The surface that this nanobody covered on its target, an archaeal ArsR family transcriptional regulator, was built from helices and an adjoining stretch of strands. The helices offered aliphatic side chains among charged ones, while the strands presented polar groups and exposed backbone. All structures and binding effects described here were model predictions, and experiments might show otherwise.

Target sequence: MSGGEILSTLLASEVRGDLLILFHKNPGLIDTVDGIARRIGRTTITVISDLRELLQLGLLKQKRIGASEVVFLDRARDREILESVANHLKTVQIGVAK

Starting nanobody: QVQLQESGGGLVQAGSSLRLACAATGSIFIILSMGWYRQAPGKQRGMVAIIRLDGSTDYADSVKGRFTISRDNAKNTVYLQMNSLKPEDTATYYCHAVSSSGSYIPGRQKDYWGQGTQVTVSS

Residues are numbered sequentially along each chain, not by an antibody scheme. At the start, the binder's CDR1 lay against target Val33, Thr44, Ile45, Ile48 and Glu69. CDR2 met target Leu55, Gln62 and Glu69, and CDR3 reached target Asp34, Arg38, Ser68 and Glu69. This design was the first baseline, and each variant was built on and compared with the baseline of the moment.

The first variant swapped His96 to Arg and Pro106 to Lys in CDR3, and was less likely to bind, by the model. His96 had grazed target Arg64, and Pro106 had rested on target Arg38. The variant could not be placed reliably and was dropped. Both swaps brought positive charge toward arginines, so repulsion was a plausible cause.

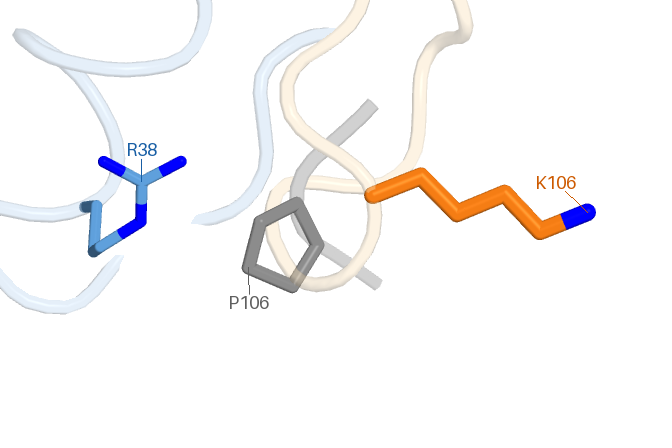
Pro106 to Lys beside target Arg38, with the old side chain gray, the new one orange and the target blue. These views use one predicted model apiece and draw its polar contacts as dashes; the discussion ignores those that don't recur across predictions.

Swapping Leu53 to Ile and Asp54 to Gln in CDR2 was expected to hurt. Both original residues had leaned on target Leu55 and hydrogen-bonded through their backbones to target Gln62. No dependable binding geometry emerged, perhaps because earlier branching at 53 or extra length at 54 disturbed the fit. The baseline stood.

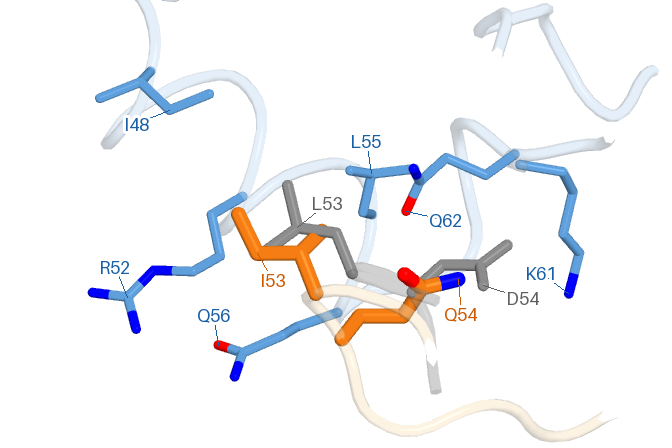
Leu53 to Ile and Asp54 to Gln, near target Leu55, Gln56 and Gln62.

Asp54 to Asn, combined with Ser100 to Lys in CDR3, was computed to be unfavorable and was set aside. Asp54 had bonded to the backbone of target Gln62, and Ser100 to target Asp34. Although lysine complemented that aspartate in charge, the complex became uncertain; its long chain may have been a poor substitute for a short hydroxyl contact.

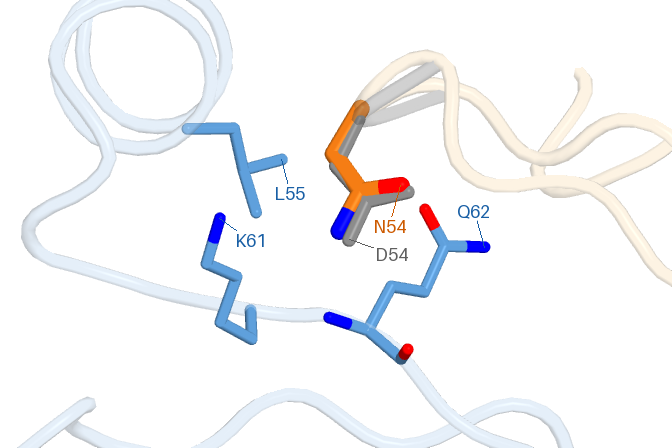
Asp54 to Asn, laid onto the earlier pose, with target Leu55, Lys61 and Gln62.

A variant with Leu53 to Asp and Ser100 to Gly was also less likely to bind, by the model. It put a carboxylate where leucine had covered target Leu55 and removed the hydroxyl that bonded to target Asp34. Either loss could have explained why no clear pose formed, and neither swap was kept.

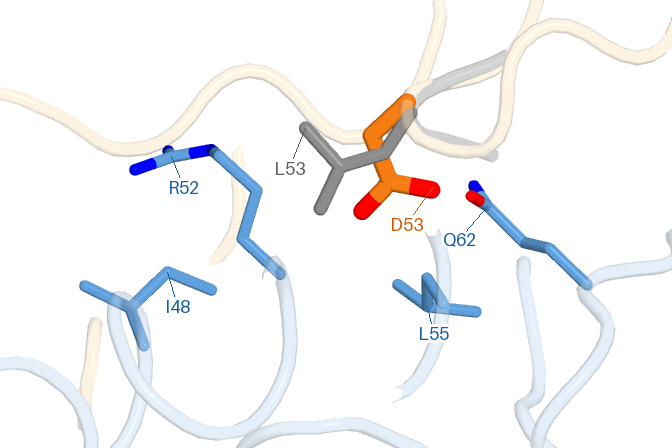
Leu53 to Asp, laid onto the earlier pose, among target Ile48, Arg52, Leu55 and Gln62.

Leu53 to Lys with Pro106 to Ser was predicted to be damaging and was discarded. Hydrocarbon contacts with target Leu55 and Arg38 had been entrusted to polar residues, and the binder's placement was again unresolved. The three replacements of Leu53 suggested a need for both its shape and its nonpolar character, though each had come with a second swap.

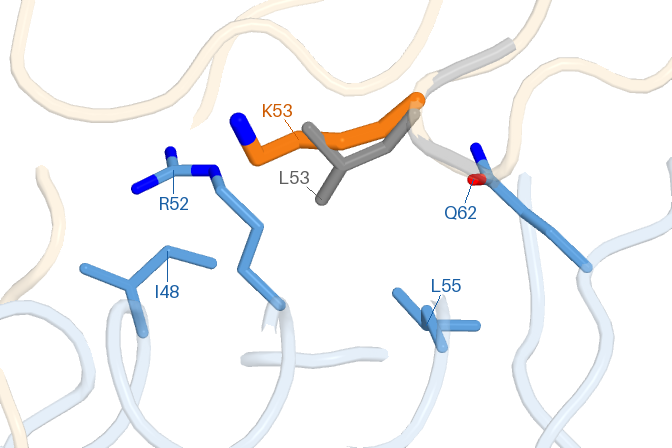
Leu53 to Lys, laid onto the earlier pose, among target Ile48, Arg52, Leu55 and Gln62.

Ile28 to Lys in CDR1 and Arg108 to Asp in CDR3 were predicted to be tolerated, with no real change from the baseline, which stayed. Position 28 had no lasting contact in either form. Arg108 had only brushed target Asp34, and its replacement set a like charge nearby, while binder Asp54 lost its bond to the backbone of target Gln62. Neither drawback showed in the net result.

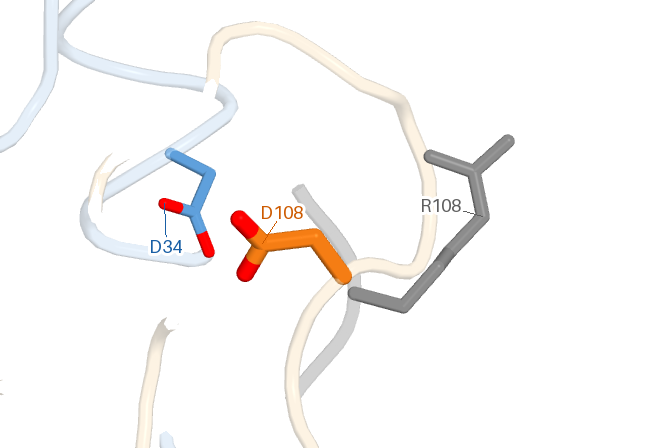
Arg108 to Asp beside target Asp34.

Arg108 to Gly alone was expected to help, and it became the baseline. Glycine remained at the fringe of target Asp34. Binder Arg52 lost its salt bridge to target Glu69, and Asp54 its bond to the backbone of target Gln62, so the contacts did not explain the gain. Glycine may have let CDR3 adopt a more comfortable conformation.

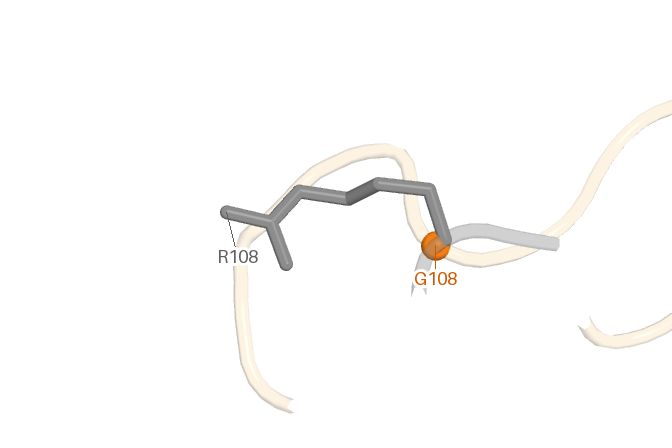
Arg108 to Gly, with no target residue close enough to be drawn.

The model found Asp54 to Ser, together with Ser99 to Gly in CDR3, more likely to bind, and both swaps were carried forward. Position 54 lay against target Leu55 and Gln56 before and after, while position 99 stayed out of steady contact. A small neutral residue probably suited the spot beside leucine better than a carboxylate did, but the glycine may have contributed.

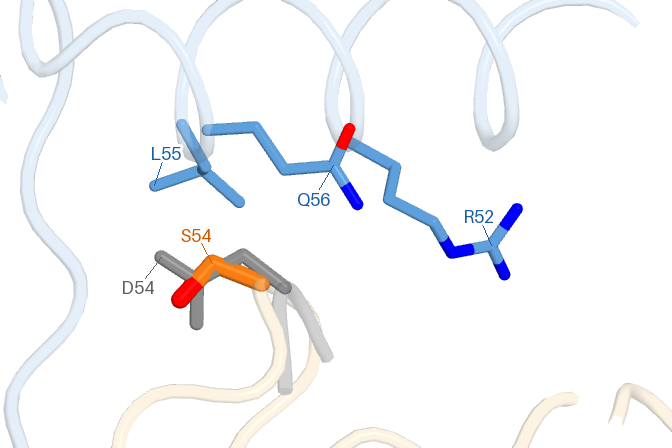
Asp54 to Ser beside target Arg52, Leu55 and Gln56.

On its own, Ser100 to Gly was predicted to be severely damaging. The hydroxyl that had donated a hydrogen bond to target Asp34 was gone, and the pose could no longer be trusted. This single swap pointed to the serine as an anchor, although added loop flexibility could also have mattered. Serine was retained.

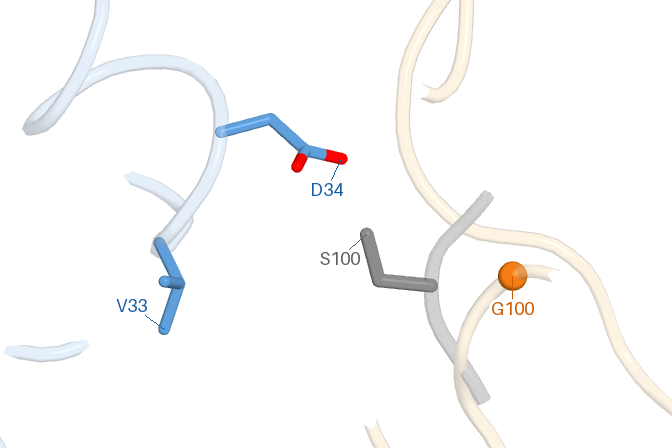
Ser100 to Gly beside target Val33 and Asp34.

Gly102 to Thr and Tyr104 to Asp, both in CDR3, were expected to hurt greatly and were not adopted. Gly102 had skirted target Asp34 and Thr44, and the Tyr104 ring had covered target Asp34, Gly35 and Arg38. The variant found no settled position. Threonine may have crowded the loop, while aspartate gave up the ring's surface and brought negative charge toward target Asp34.

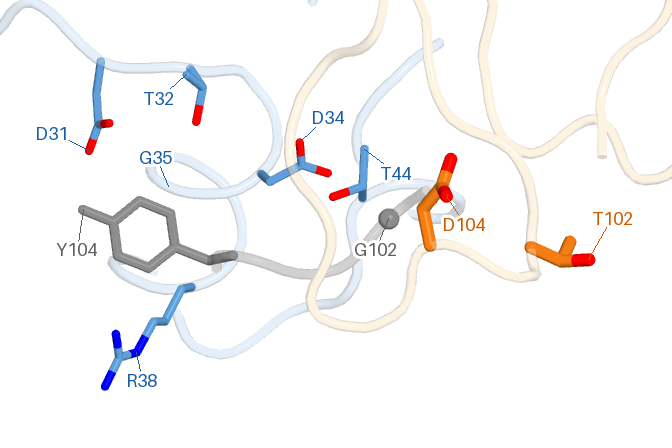
Gly102 to Thr and Tyr104 to Asp, laid onto the earlier pose, near target Asp34, Gly35, Arg38 and Thr44.

Ser33 to Thr in CDR1 with Ser54 to Ala was computed to be favorable, and the pair entered the baseline. Serine at 33 had made only glancing contact with target Gln62 and Glu69, whereas threonine hydrogen-bonded to both, perhaps because its methyl group oriented the hydroxyl. Alanine kept the packing on target Leu55 and Gln56 with no polar group to desolvate. Their separate contributions were unknown.

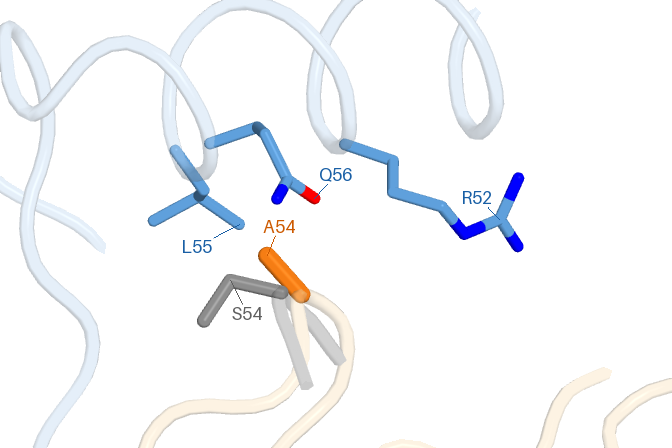
Ser54 to Ala beside target Arg52, Leu55 and Gln56.

Returning Ala54 to Asp made the design far less likely to bind, by the model. Aspartate still met target Leu55 and Gln56 and added a backbone hydrogen bond to the latter. However, binder Leu32 lost its backbone bond to target Gln62, and Thr33 its bond to target Glu69. Accommodating the carboxylate apparently unsettled CDR1, and alanine stayed.

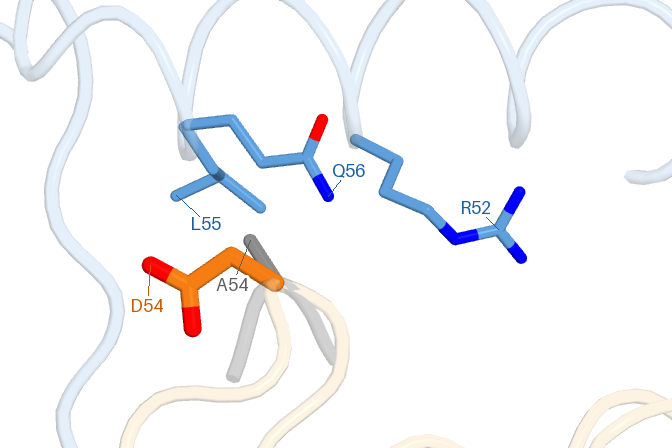
Ala54 to Asp beside target Arg52, Leu55 and Gln56.

In CDR3, Ser103 to Arg and Tyr104 to Ile were predicted to be roughly neutral, leaving the baseline unchanged. Position 103 remained peripheral, near target Asp34, and isoleucine packed on target Arg38 as tyrosine had. Nonpolar bulk at 104 therefore seemed sufficient, even without a ring.

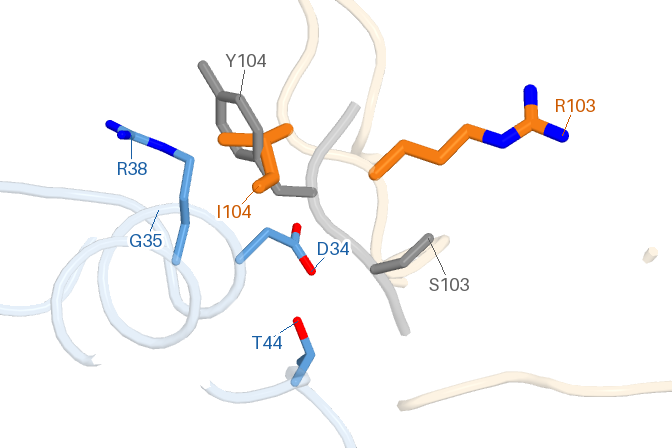
Ser103 to Arg and Tyr104 to Ile, near target Asp34, Gly35, Arg38 and Thr44.

Leu32 to Val in CDR1 with Ala54 to Gly was computed to make little difference and was not taken up. Valine kept contact with target Glu69 but lost target Val33 and the backbone bond to target Gln62, while glycine loosened the packing on target Leu55 and Gln56. Binder Thr33 gained packing on target Glu69, and Gln109 traded target Ser68 for Thr32, which may have compensated.

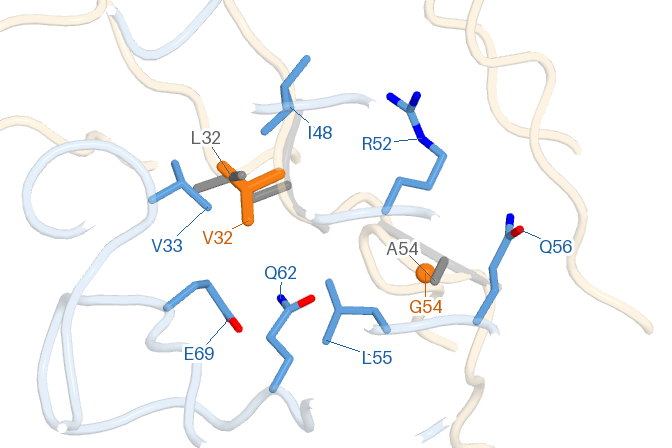
Leu32 to Val and Ala54 to Gly, with target residues including Val33, Leu55, Gln62 and Glu69.

Thr33 to Ser paired with Gly108 to Asp was computed to be unfavorable, so the baseline held. Serine bonded to target Glu69 but no longer to Gln62, and position 108 lost its faint contact with target Asp34. The result fitted a role for threonine in bridging two partners, though giving up glycine could also have been costly.

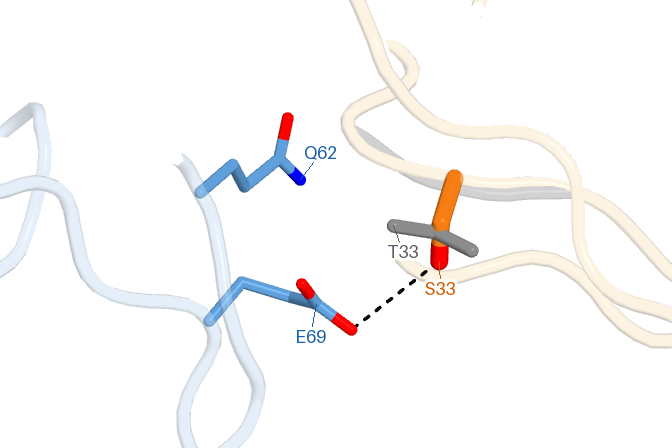
Thr33 to Ser beside target Gln62 and Glu69.

Leu32 to Phe with Ser103 to Gly was expected to hurt badly and was dropped. The ring kept target Val33 and the backbone bond to target Gln62, but lay on target Ile48 instead of Glu69. Position 103 drifted from target Asp34 and Thr44 toward Thr43 and Ile45. Phenylalanine may have been too bulky, or the glycine may have loosened CDR3.

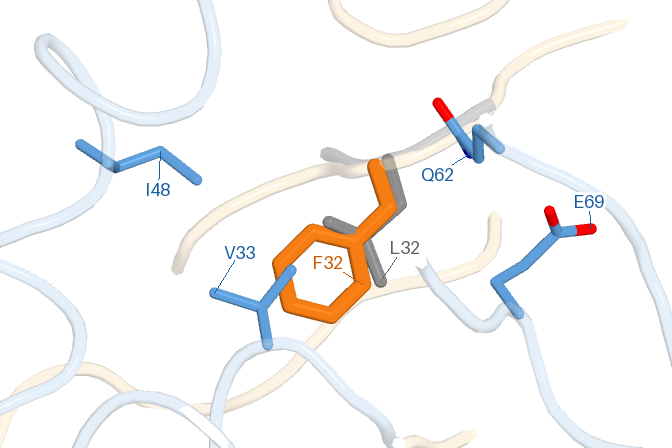
Leu32 to Phe among target Val33, Ile48, Gln62 and Glu69.

The combination of Leu32 to Ile and Gly108 to Leu was predicted to be highly damaging and was likewise left behind. The binder shifted, position 32 came away from target Val33, Gln62 and Glu69, and position 108 from target Asp34. Binder Gln109 also left target Ser68. Since valine had been tolerated at 32, branching alone was an unlikely cause, and bulk at 108 may have shared the blame.

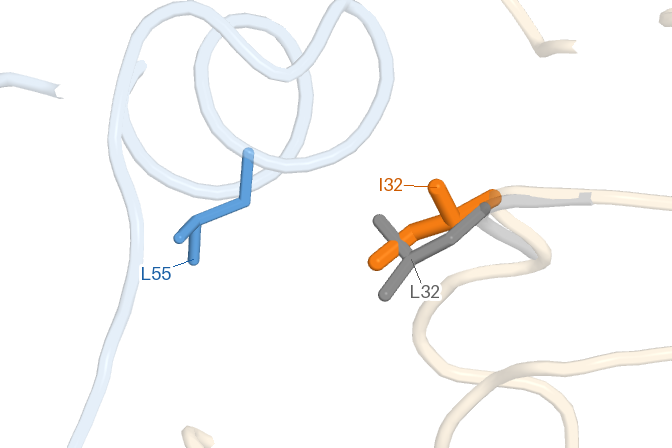
Leu32 to Ile, with the old binder laid onto the new pose and target Leu55 drawn.

With Arg52 to Lys in CDR2 and Gly102 to Val, the model judged binding much less likely, and the baseline remained. Lysine preserved the packing on target Gln62 and added a bond to its backbone. Valine, however, touched only target Ile45 where glycine had also skimmed Asp34 and Thr44, and binder Ser100 lost its bond to target Asp34. As with threonine, a side chain at 102 may have distorted the loop.

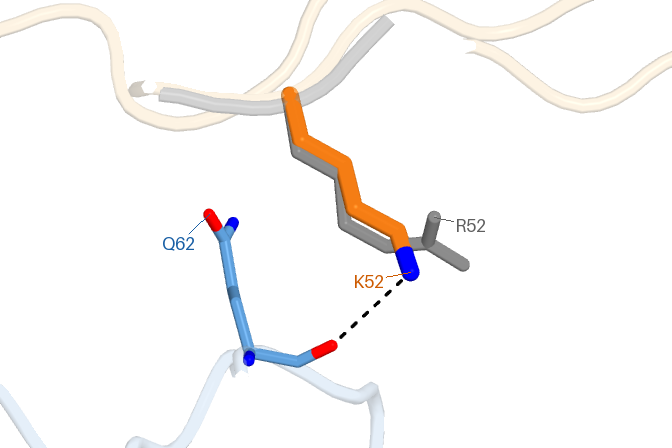
Arg52 to Lys beside target Gln62.

Arg52 to Tyr with Gln109 to Asn in CDR3 was computed to be strongly unfavorable and was not kept. Tyrosine still rested on target Gln62, but binder Leu32 lost its backbone bond there. Asparagine retained the bond to the backbone of target Glu69 and gained a main-chain bond with target Ala67, yet no longer packed on target Ser68 and Glu69. The shorter amide may have covered the strand too poorly, or the ring may have displaced CDR1.

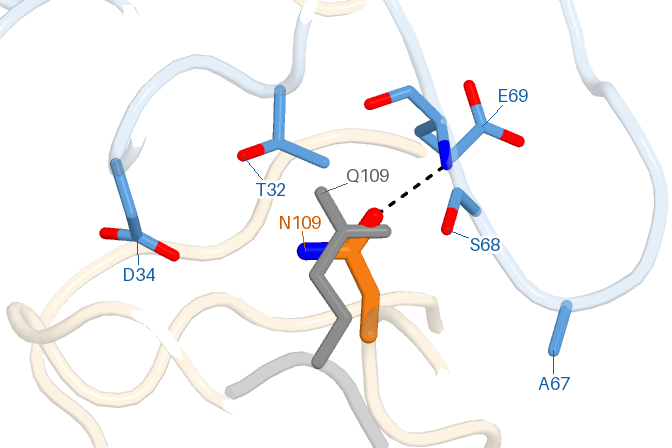
Gln109 to Asn, with target Thr32, Asp34, Ala67, Ser68 and Glu69.

The best design overall carried Ser33 to Thr, Asp54 to Ala, Ser99 to Gly and Arg108 to Gly. By the model, it was far more likely to bind than the starting nanobody, and its interface was predicted with confidence.

Final nanobody: QVQLQESGGGLVQAGSSLRLACAATGSIFIILTMGWYRQAPGKQRGMVAIIRLAGSTDYADSVKGRFTISRDNAKNTVYLQMNSLKPEDTATYYCHAVGSSGSYIPGGQKDYWGQGTQVTVSS

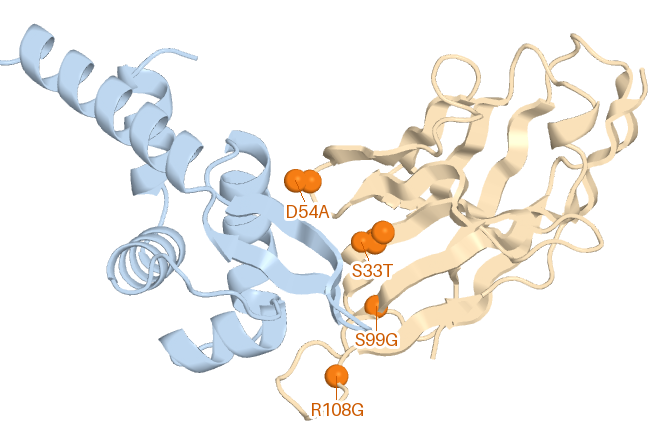
The final complex, with the target pale blue, the binder pale orange and the side chains that differ from the start as orange spheres.

Against this target, the predictions favored nonpolar side chains on the helices: binder Ile30 on target Thr44, Ile45 and Ile48, Leu32 on target Val33, Leu53 on target Ile48, Arg52 and Leu55, and tyrosine or isoleucine at 104 on target Arg38. They favored short hydroxyl residues for hydrogen bonding, with Ser100 facing target Asp34 and Thr33 bridging target Gln62 and Glu69. Along the strands, binder Arg52 and the backbones of Leu32 and Leu53 engaged target Gln62, Val98 and Gln109 covered target Glu69, and Asp111 formed a salt bridge with target Arg64.

The model also preferred a small neutral residue at binder position 54 and glycine at 108. The clearest things to avoid were restoring aspartate at 54 and removing the serine at 100. Evidence from paired swaps argued more tentatively against charge at 53, branched side chains at 102, aspartate at 104, an aromatic ring at 32 and positive charges facing the target's arginines.